# A nanobody against a Kwoniella ubiquitin-like domain

The surface covered by this nanobody ran across a stretch of helix, neighbouring strands and their surrounding loops, mixing hydrophobic and charged side chains. It belonged to a ubiquitin-like domain-containing protein from Kwoniella. Every structure and binding effect described here came from computation, with nothing measured.

The target sequence: MSGCSNGIPIVEEVRLTIIELRPPSCPSGPHQPPSKGGHRWEGCISAFSQLINIFERWVEEQHPGDSVVWYQFRLNDPRGKILTGDETCRQLDIHSGTRIYAELHYR

The starting nanobody: EVQLQASGGGLVQPGGSLRLSCAASGIIFDLVMFSWYRQAPGKQREVVATIFVNGNTVYQDSVEGRFTISRDMAKNTVYLQMNSLKPEDTAVYFCNALRQGRRFVHYWGQGTQVTVSS

Predicted complex (target, then binder):
Amino acid sequence: MSGCSNGIPIVEEVRLTIIELRPPSCPSGPHQPPSKGGHRWEGCISAFSQLINIFERWVEEQHPGDSVVWYQFRLNDPRGKILTGDETCRQLDIHSGTRIYAELHYR
Amino acid sequence: EVQLQASGGGLVQPGGSLRLSCAASGIIFDLVMFSWYRQAPGKQREVVATIFVNGNTVYQDSVEGRFTISRDMAKNTVYLQMNSLKPEDTAVYFCNALRQGRRFVHYWGQGTQVTVSS
């Protein structure tokens, strides 16, 4: 139920996981379980579509307000390759199960 | 209309320095993040440096410590200071502005060639 097509053939779909890193300045307190990767979200995108399309979908679903000023996306690792959304899965040679880490920046 | 004009490329020997400039017009400087990208022949375009709306900066590992992105709000210009240049820095460099909101919109400048060769 990750948004991937199941009844209509889509030649190359990739299931991506976006993991939101929690900002250090806004902890939920000591009762929130420590998270190694933060909140997890999954979505599907054609291997030939630009990643900006899945980033927009993630923002719309996870942060529909405008309190967050901008986002930094990184491939595979919280300190990994910077992604800006003009890339495709085909260009990056990434496949289903790939993790993208999202860091939020505030004013 | 948004316009980005990149300049400052050229031929330089290894160990040399160059400063790229990107003049921006038609854009609200406080509402976008700016990035410098580069693309070497036969390679994918990659981001090398980003300056966020709040002034924070992020760099690709291979250029951190050698490149500095900055901006001059009075001149509506973004800079990339490139020091200790290496042959692997040879590429066409592009400036980019990204507005994030409900829609993500990239605005691209024309590229400027940087060649590092003895």

Residues were numbered sequentially along each chain, without an antibody numbering scheme. Each design put a mutation into the best nanobody so far, the incumbent, and was compared with it.

## The helix contact and CDR1

We began in CDR3 with Phe104Tyr, and the variant was predicted to bind more weakly than the incumbent. Phenylalanine had rested against the target's Ile52, Glu56, Val59 and Phe73, with a backbone hydrogen bond to Glu56. The added hydroxyl may have suited this largely hydrophobic site poorly, but the variant had no reliable pose, so the explanation remained a guess.

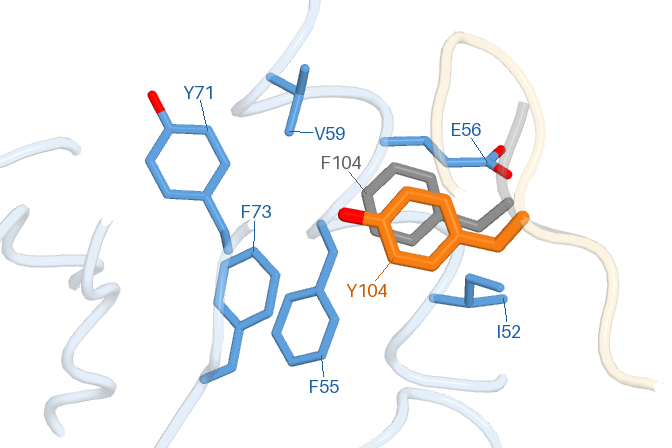
Phe104Tyr near target Ile52, Phe55, Glu56, Val59, Tyr71 and Phe73, with the old side chain gray, the new orange and target residues blue. Only one of the repeated predictions is pictured each time, with dashes for its possible hydrogen bonds; a bond that most other predictions lack is treated as absent in the text.

Phe29Ser, in CDR1, was a far stronger binder by prediction and became the incumbent. Phenylalanine had made no consistent target contact, and serine only grazed the target's Arg107, but the pose shifted. Binder Val32 now met target Trp70, Met33 met Thr84, and Phe52 met Ile82, while binder Gln44 and Gln100 stopped packing against Gln91 and Trp70, respectively. Removing the ring perhaps let the nanobody seat itself better.

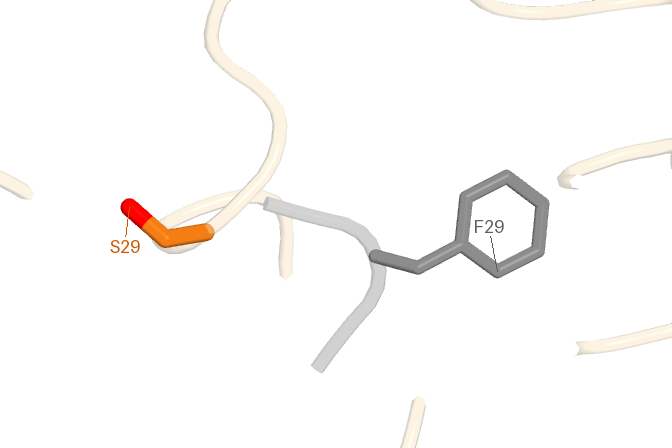
Phe29Ser, with the old binder laid onto the new pose.

Under Asp30Ser, next door, the computed affinity moved downward. Aspartate had formed a salt bridge with the target's Arg107, which neutral serine hardly reached. Losing that charge pair plausibly explained the drop in this incumbent.

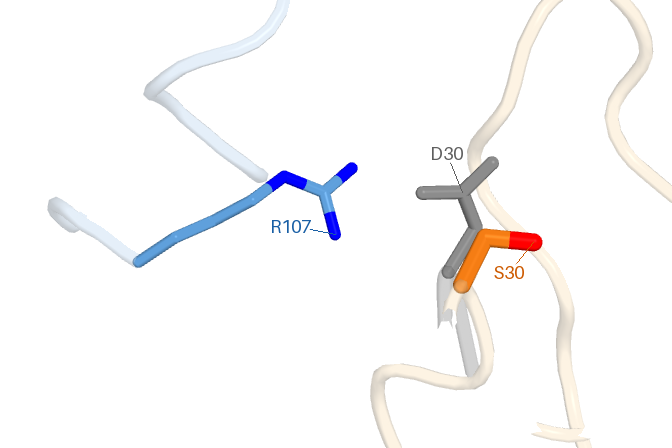
Asp30Ser beside target Arg107.

## Around the target's Ile82, Thr84 and Asp86

The verdict on Met33Leu, in CDR1, was reduced predicted binding. Both side chains lay against the target's Thr84, so the contacts offered no explanation, although branched leucine may have fitted less easily than flexible methionine.

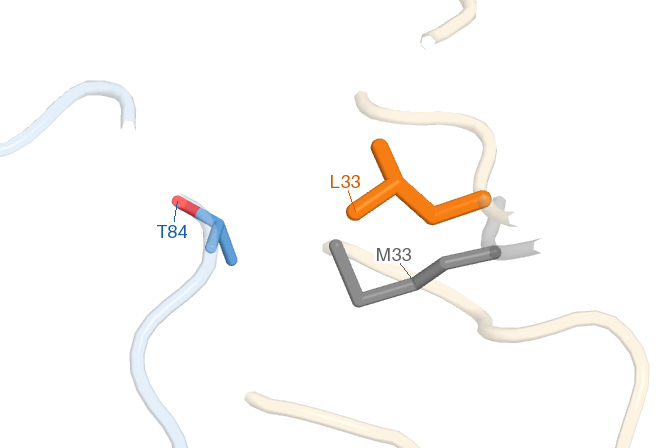
Met33Leu beside target Thr84.

The Val58Ile variant, in CDR2, was modelled as a worse binder than the incumbent. Isoleucine kept valine's contact with the target's Ile82, and binder Asn54 even gained a hydrogen bond to target His105. Nothing in these contacts accounted for the loss.

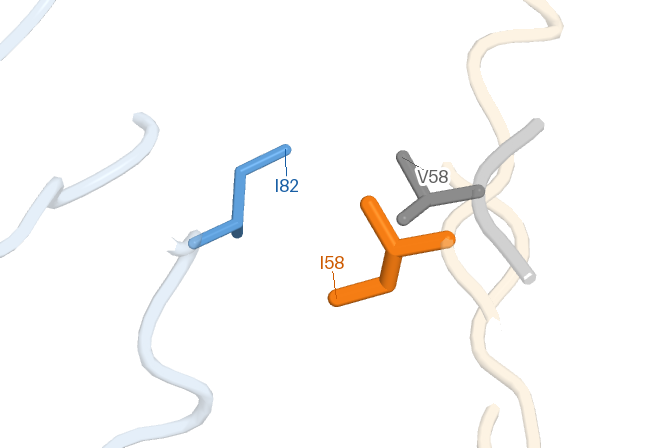
Val58Ile beside target Ile82.

Then came His106Arg in CDR3, and the variant was predicted to bind more tightly. Histidine had touched the target's Ile52, Thr84 and Asp86, hydrogen bonding to the backbone of the latter two. Arginine traded all this for a salt bridge with Asp86, suggesting that this acidic spot valued a dependable positive charge. Phe29Ser/His106Arg became the incumbent.

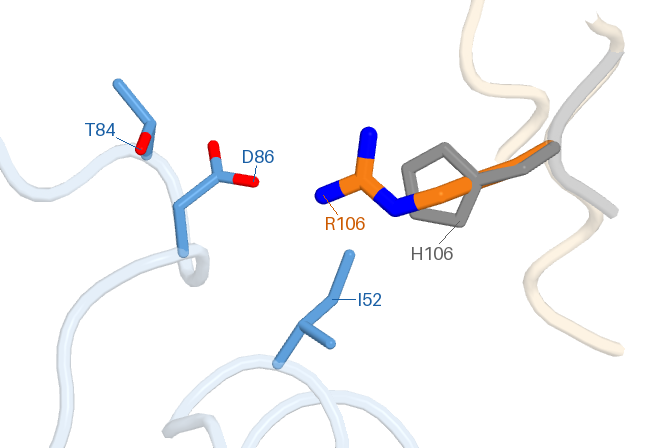
His106Arg near target Ile52, Thr84 and Asp86, with the old binder laid onto the new pose.

## The helix and the acidic loop

Phe104Ser, back in CDR3, was computed to be a weaker binder. The ring had covered the target's Ile52, Phe55, Glu56 and Val59, whereas serine touched only Glu56 and lost the backbone hydrogen bond. Binder Gln100 picked up packing against target Trp70 and Tyr71, but this apparently could not replace the hydrophobic cover on the helix.

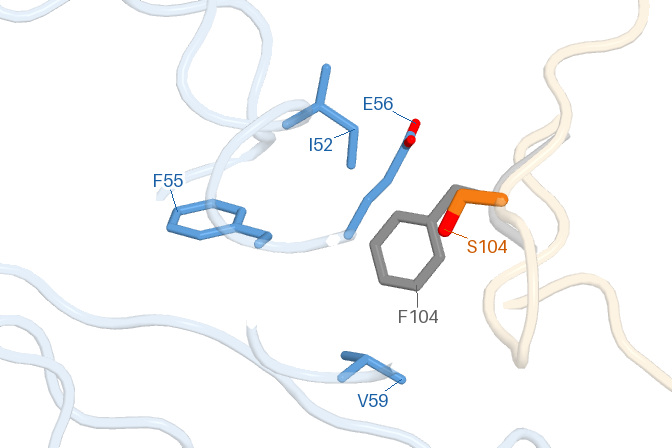
Phe104Ser facing target Ile52, Phe55, Glu56 and Val59.

Under Thr50Glu, in CDR2, the predicted affinity fell sharply. Glutamate preserved threonine's packing against the target's Thr84 and added a hydrogen bond to it, but brought a negative charge close to target Asp86. Binder Val47 also lost its contact with Asp86. Repulsion probably outweighed both the new hydrogen bond and a salt bridge gained between binder Arg102 and target Glu60.

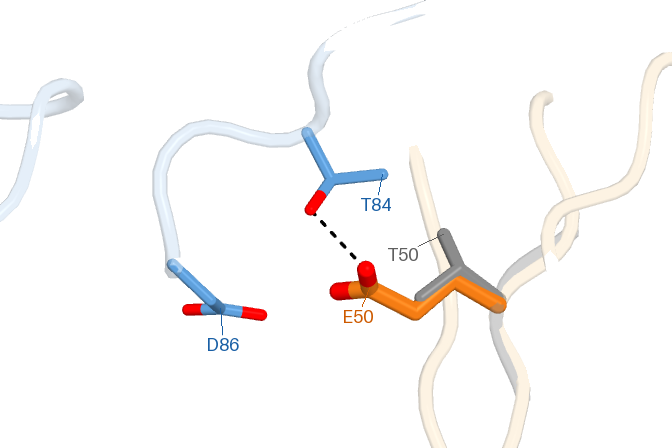
Thr50Glu near target Thr84 and Asp86.

## CDR1 near the target's Arg107 and Trp70

The verdict on Asp30Tyr was essentially unchanged predicted binding, so the incumbent stayed. By now, Asp30 held the target's Arg107 through a backbone hydrogen bond rather than the earlier salt bridge. Tyrosine gave that up and leaned on target Ser67, seemingly an even exchange.

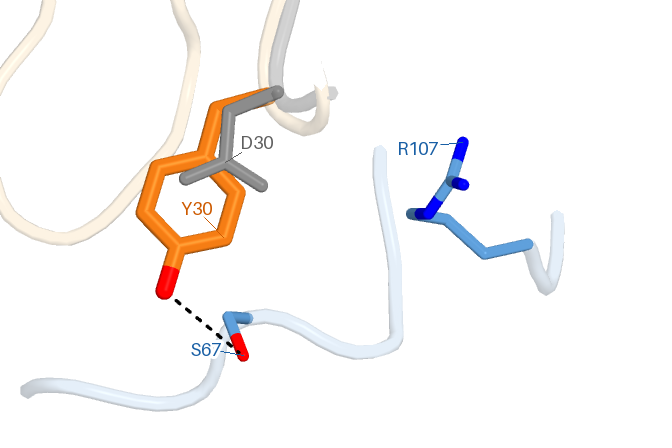
Asp30Tyr near target Ser67 and Arg107.

The Val32Ile variant was expected to be about as good a binder as the incumbent. Either side chain sat against the target's Trp70, and with isoleucine, binder Gln100 also packed against Trp70 and Tyr71. The extra carbon seemed to be accommodated without reward.

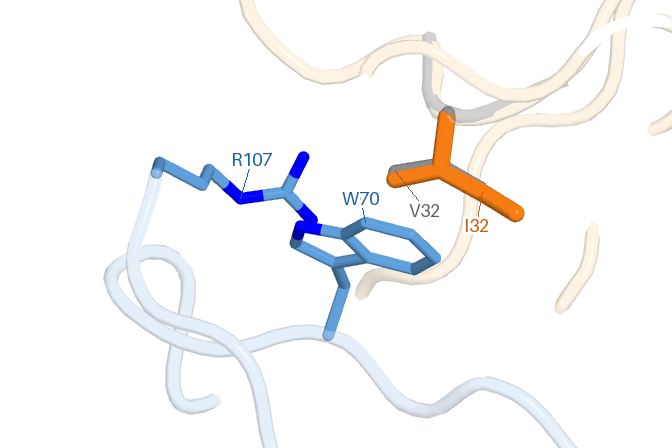
Val32Ile near target Trp70 and Arg107.

With Asp30Pro, variant and incumbent were predicted to bind about equally. Proline lost the backbone hydrogen bond and just brushed the target's Arg107, while binder Gln100 gained contact with target Trp70. Perhaps the aspartate mattered while it formed a salt bridge, as when serine was tried, and became dispensable afterwards.

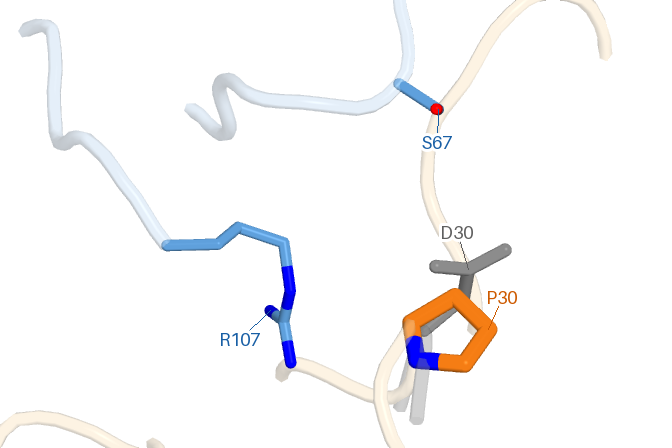
Asp30Pro near target Ser67 and Arg107.

## CDR2 on the strands

Phe52Ser was a far weaker binder in the modelling. The binder's phenylalanine had spanned the target's Trp70, Gln72, Ile82 and Thr84, linking strand and loop. Serine offered only a hydrogen bond to Gln72, while binder Arg106 gained one to the backbone of target Thr84. These polar contacts were apparently a poor substitute for a broad buried ring.

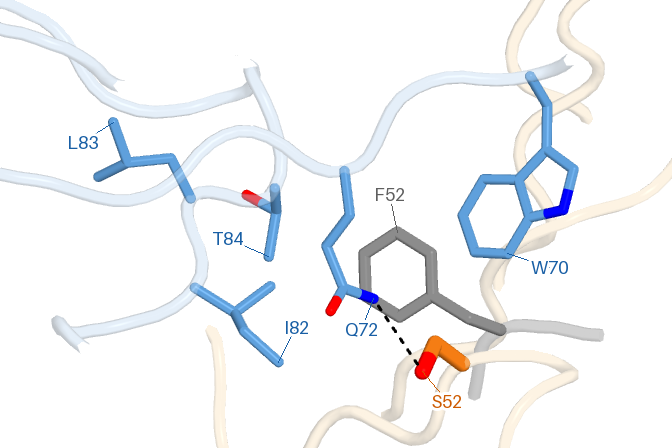
Phe52Ser facing target Trp70, Gln72, Ile82, Leu83 and Thr84.

Under Asn54Tyr, the computed affinity dropped steeply. Asparagine had rested on the target's Trp70, and tyrosine reached His105 as well. However, binder Asn56 lost its hydrogen bond to target Gln72, and binder Val58 left Thr84. The added bulk may have nudged the rest of CDR2 out of place.

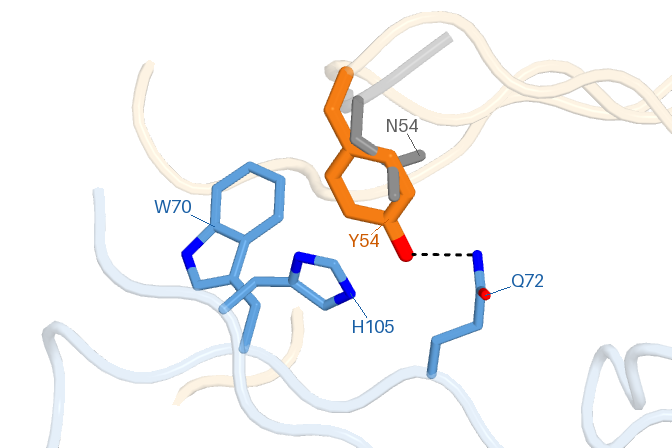
Asn54Tyr near target Trp70, Gln72 and His105.

## The CDR3 loop and its CDR1 neighbour

The verdict on Phe104Gln was reduced predicted binding. Like serine, glutamine touched only the target's Glu56, giving up Ile52, Phe55, Val59 and the backbone hydrogen bond, although binder Gln100 gained target Trp70. Every replacement tried here was more polar than phenylalanine, which suggested that the helix preferred a plain hydrophobic ring.

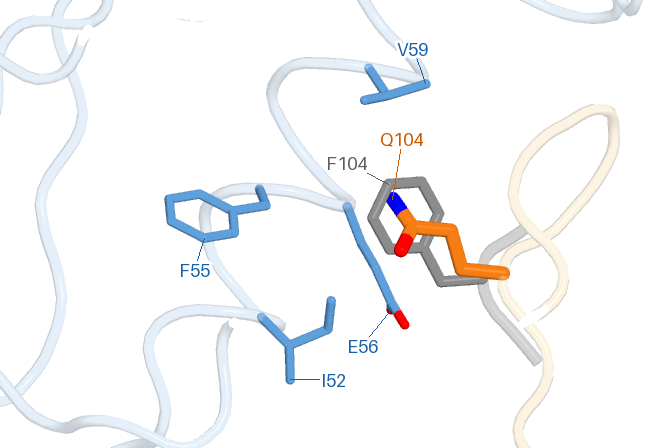
Phe104Gln facing target Ile52, Phe55, Glu56 and Val59.

The Arg102Tyr variant, also in CDR3, was modelled as roughly the incumbent's equal and was not kept. Arginine had lain against the target's Gly65 without a salt bridge, so its charge probably contributed little. Tyrosine covered Pro64 too, and binder Gln100 again met target Trp70, to no clear benefit.

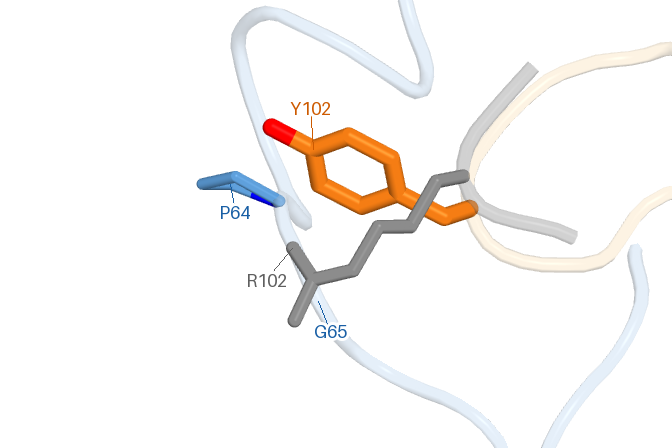
Arg102Tyr beside target Pro64 and Gly65.

In CDR1, Ser29Asn was predicted to bind about the same as the incumbent. Both residues merely skimmed the target's Arg107. This fitted the idea that the earlier gain came from removing phenylalanine, with no special need for serine.

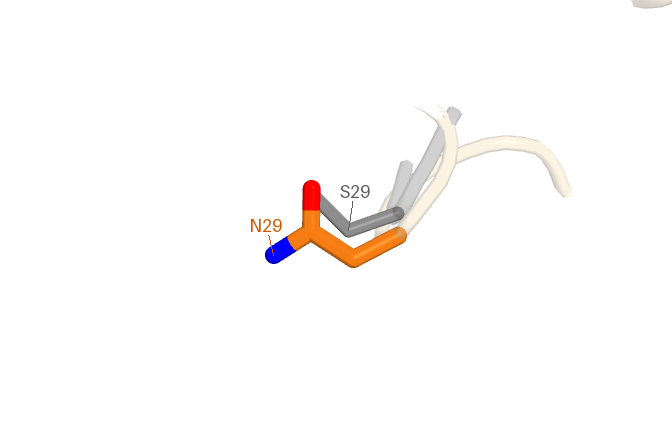
Ser29Asn in the binder's CDR1.

## The rim of the interface

Asn54Lys, in CDR2, was a weaker binder by computation. Like tyrosine, lysine kept asparagine's contact with the target's Trp70 and extended to His105. Again a longer side chain fared worse, perhaps through crowding, though the contacts alone did not show why.

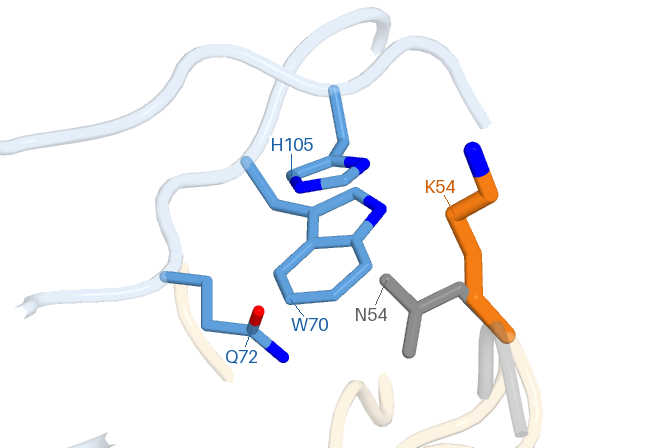
Asn54Lys near target Trp70, Gln72 and His105.

Under Asn54Ser, the predicted affinity hardly moved, and asparagine was retained. Serine stayed on the target's Trp70 and added a hydrogen bond to Gln72, while binder Gln100 also reached Trp70. Taken together, the variants suggested that this position had room for a small polar residue and little more.

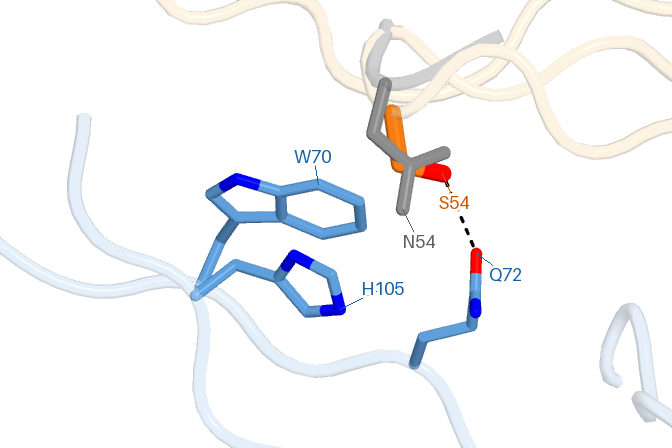
Asn54Ser near target Trp70, Gln72 and His105.

The verdict on Arg102Gly, in CDR3, was little change in expected binding. Arginine's packing against the target's Gly65 gave way to glancing contact with Glu60 and Gly65, and binder Gln100 gained target Trp70. Since both a ring and no side chain were tolerated, this position probably bore little load.

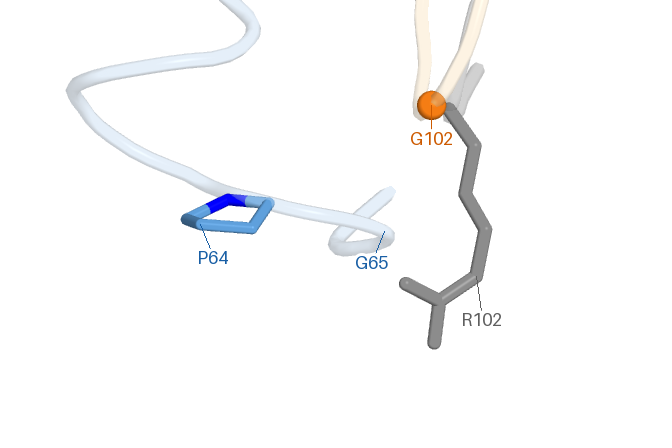
Arg102Gly near target Pro64 and Gly65.

## What the target asked for

The best design overall was Phe29Ser/His106Arg, predicted to bind far better than the starting nanobody, with a confidently modelled interface.

Its sequence: EVQLQASGGGLVQPGGSLRLSCAASGIISDLVMFSWYRQAPGKQREVVATIFVNGNTVYQDSVEGRFTISRDMAKNTVYLQMNSLKPEDTAVYFCNALRQGRRFVRYWGQGTQVTVSS

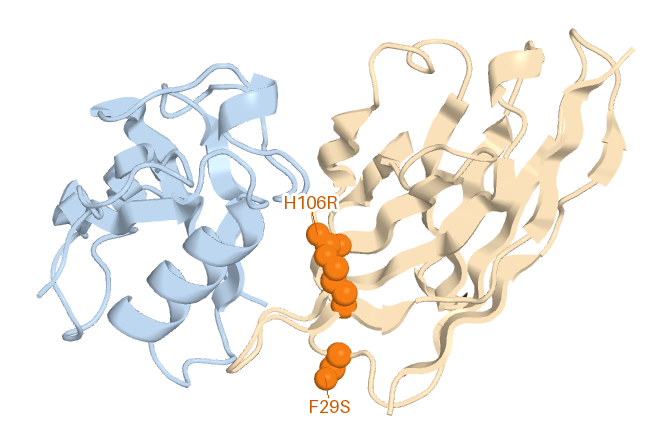
The final complex, with the target pale blue, the binder pale orange and the side chains that differ from the start as orange spheres.

The predictions favored an interface carried by binder Phe52, spread from target Trp70 to Thr84, and binder Phe104, on the hydrophobic face of the helix. Both positions needed a nonpolar ring, and the more polar substitutes all lost ground. Near target Asp86, the predictions favored a positive arginine at binder position 106 and argued strongly against a negative charge at 50.

Around those anchors, they favored small polar residues at binder positions 29 and 54, with Met33 and Val58 left alone, since even conservative swaps there lowered predicted binding. Position 32 accepted valine or isoleucine, 102 was permissive, and 30 tolerated change once its salt bridge was gone. The main things to avoid were bulk at 29 or 54, an acid near the target's Asp86, and trading either anchoring phenylalanine for a polar side chain.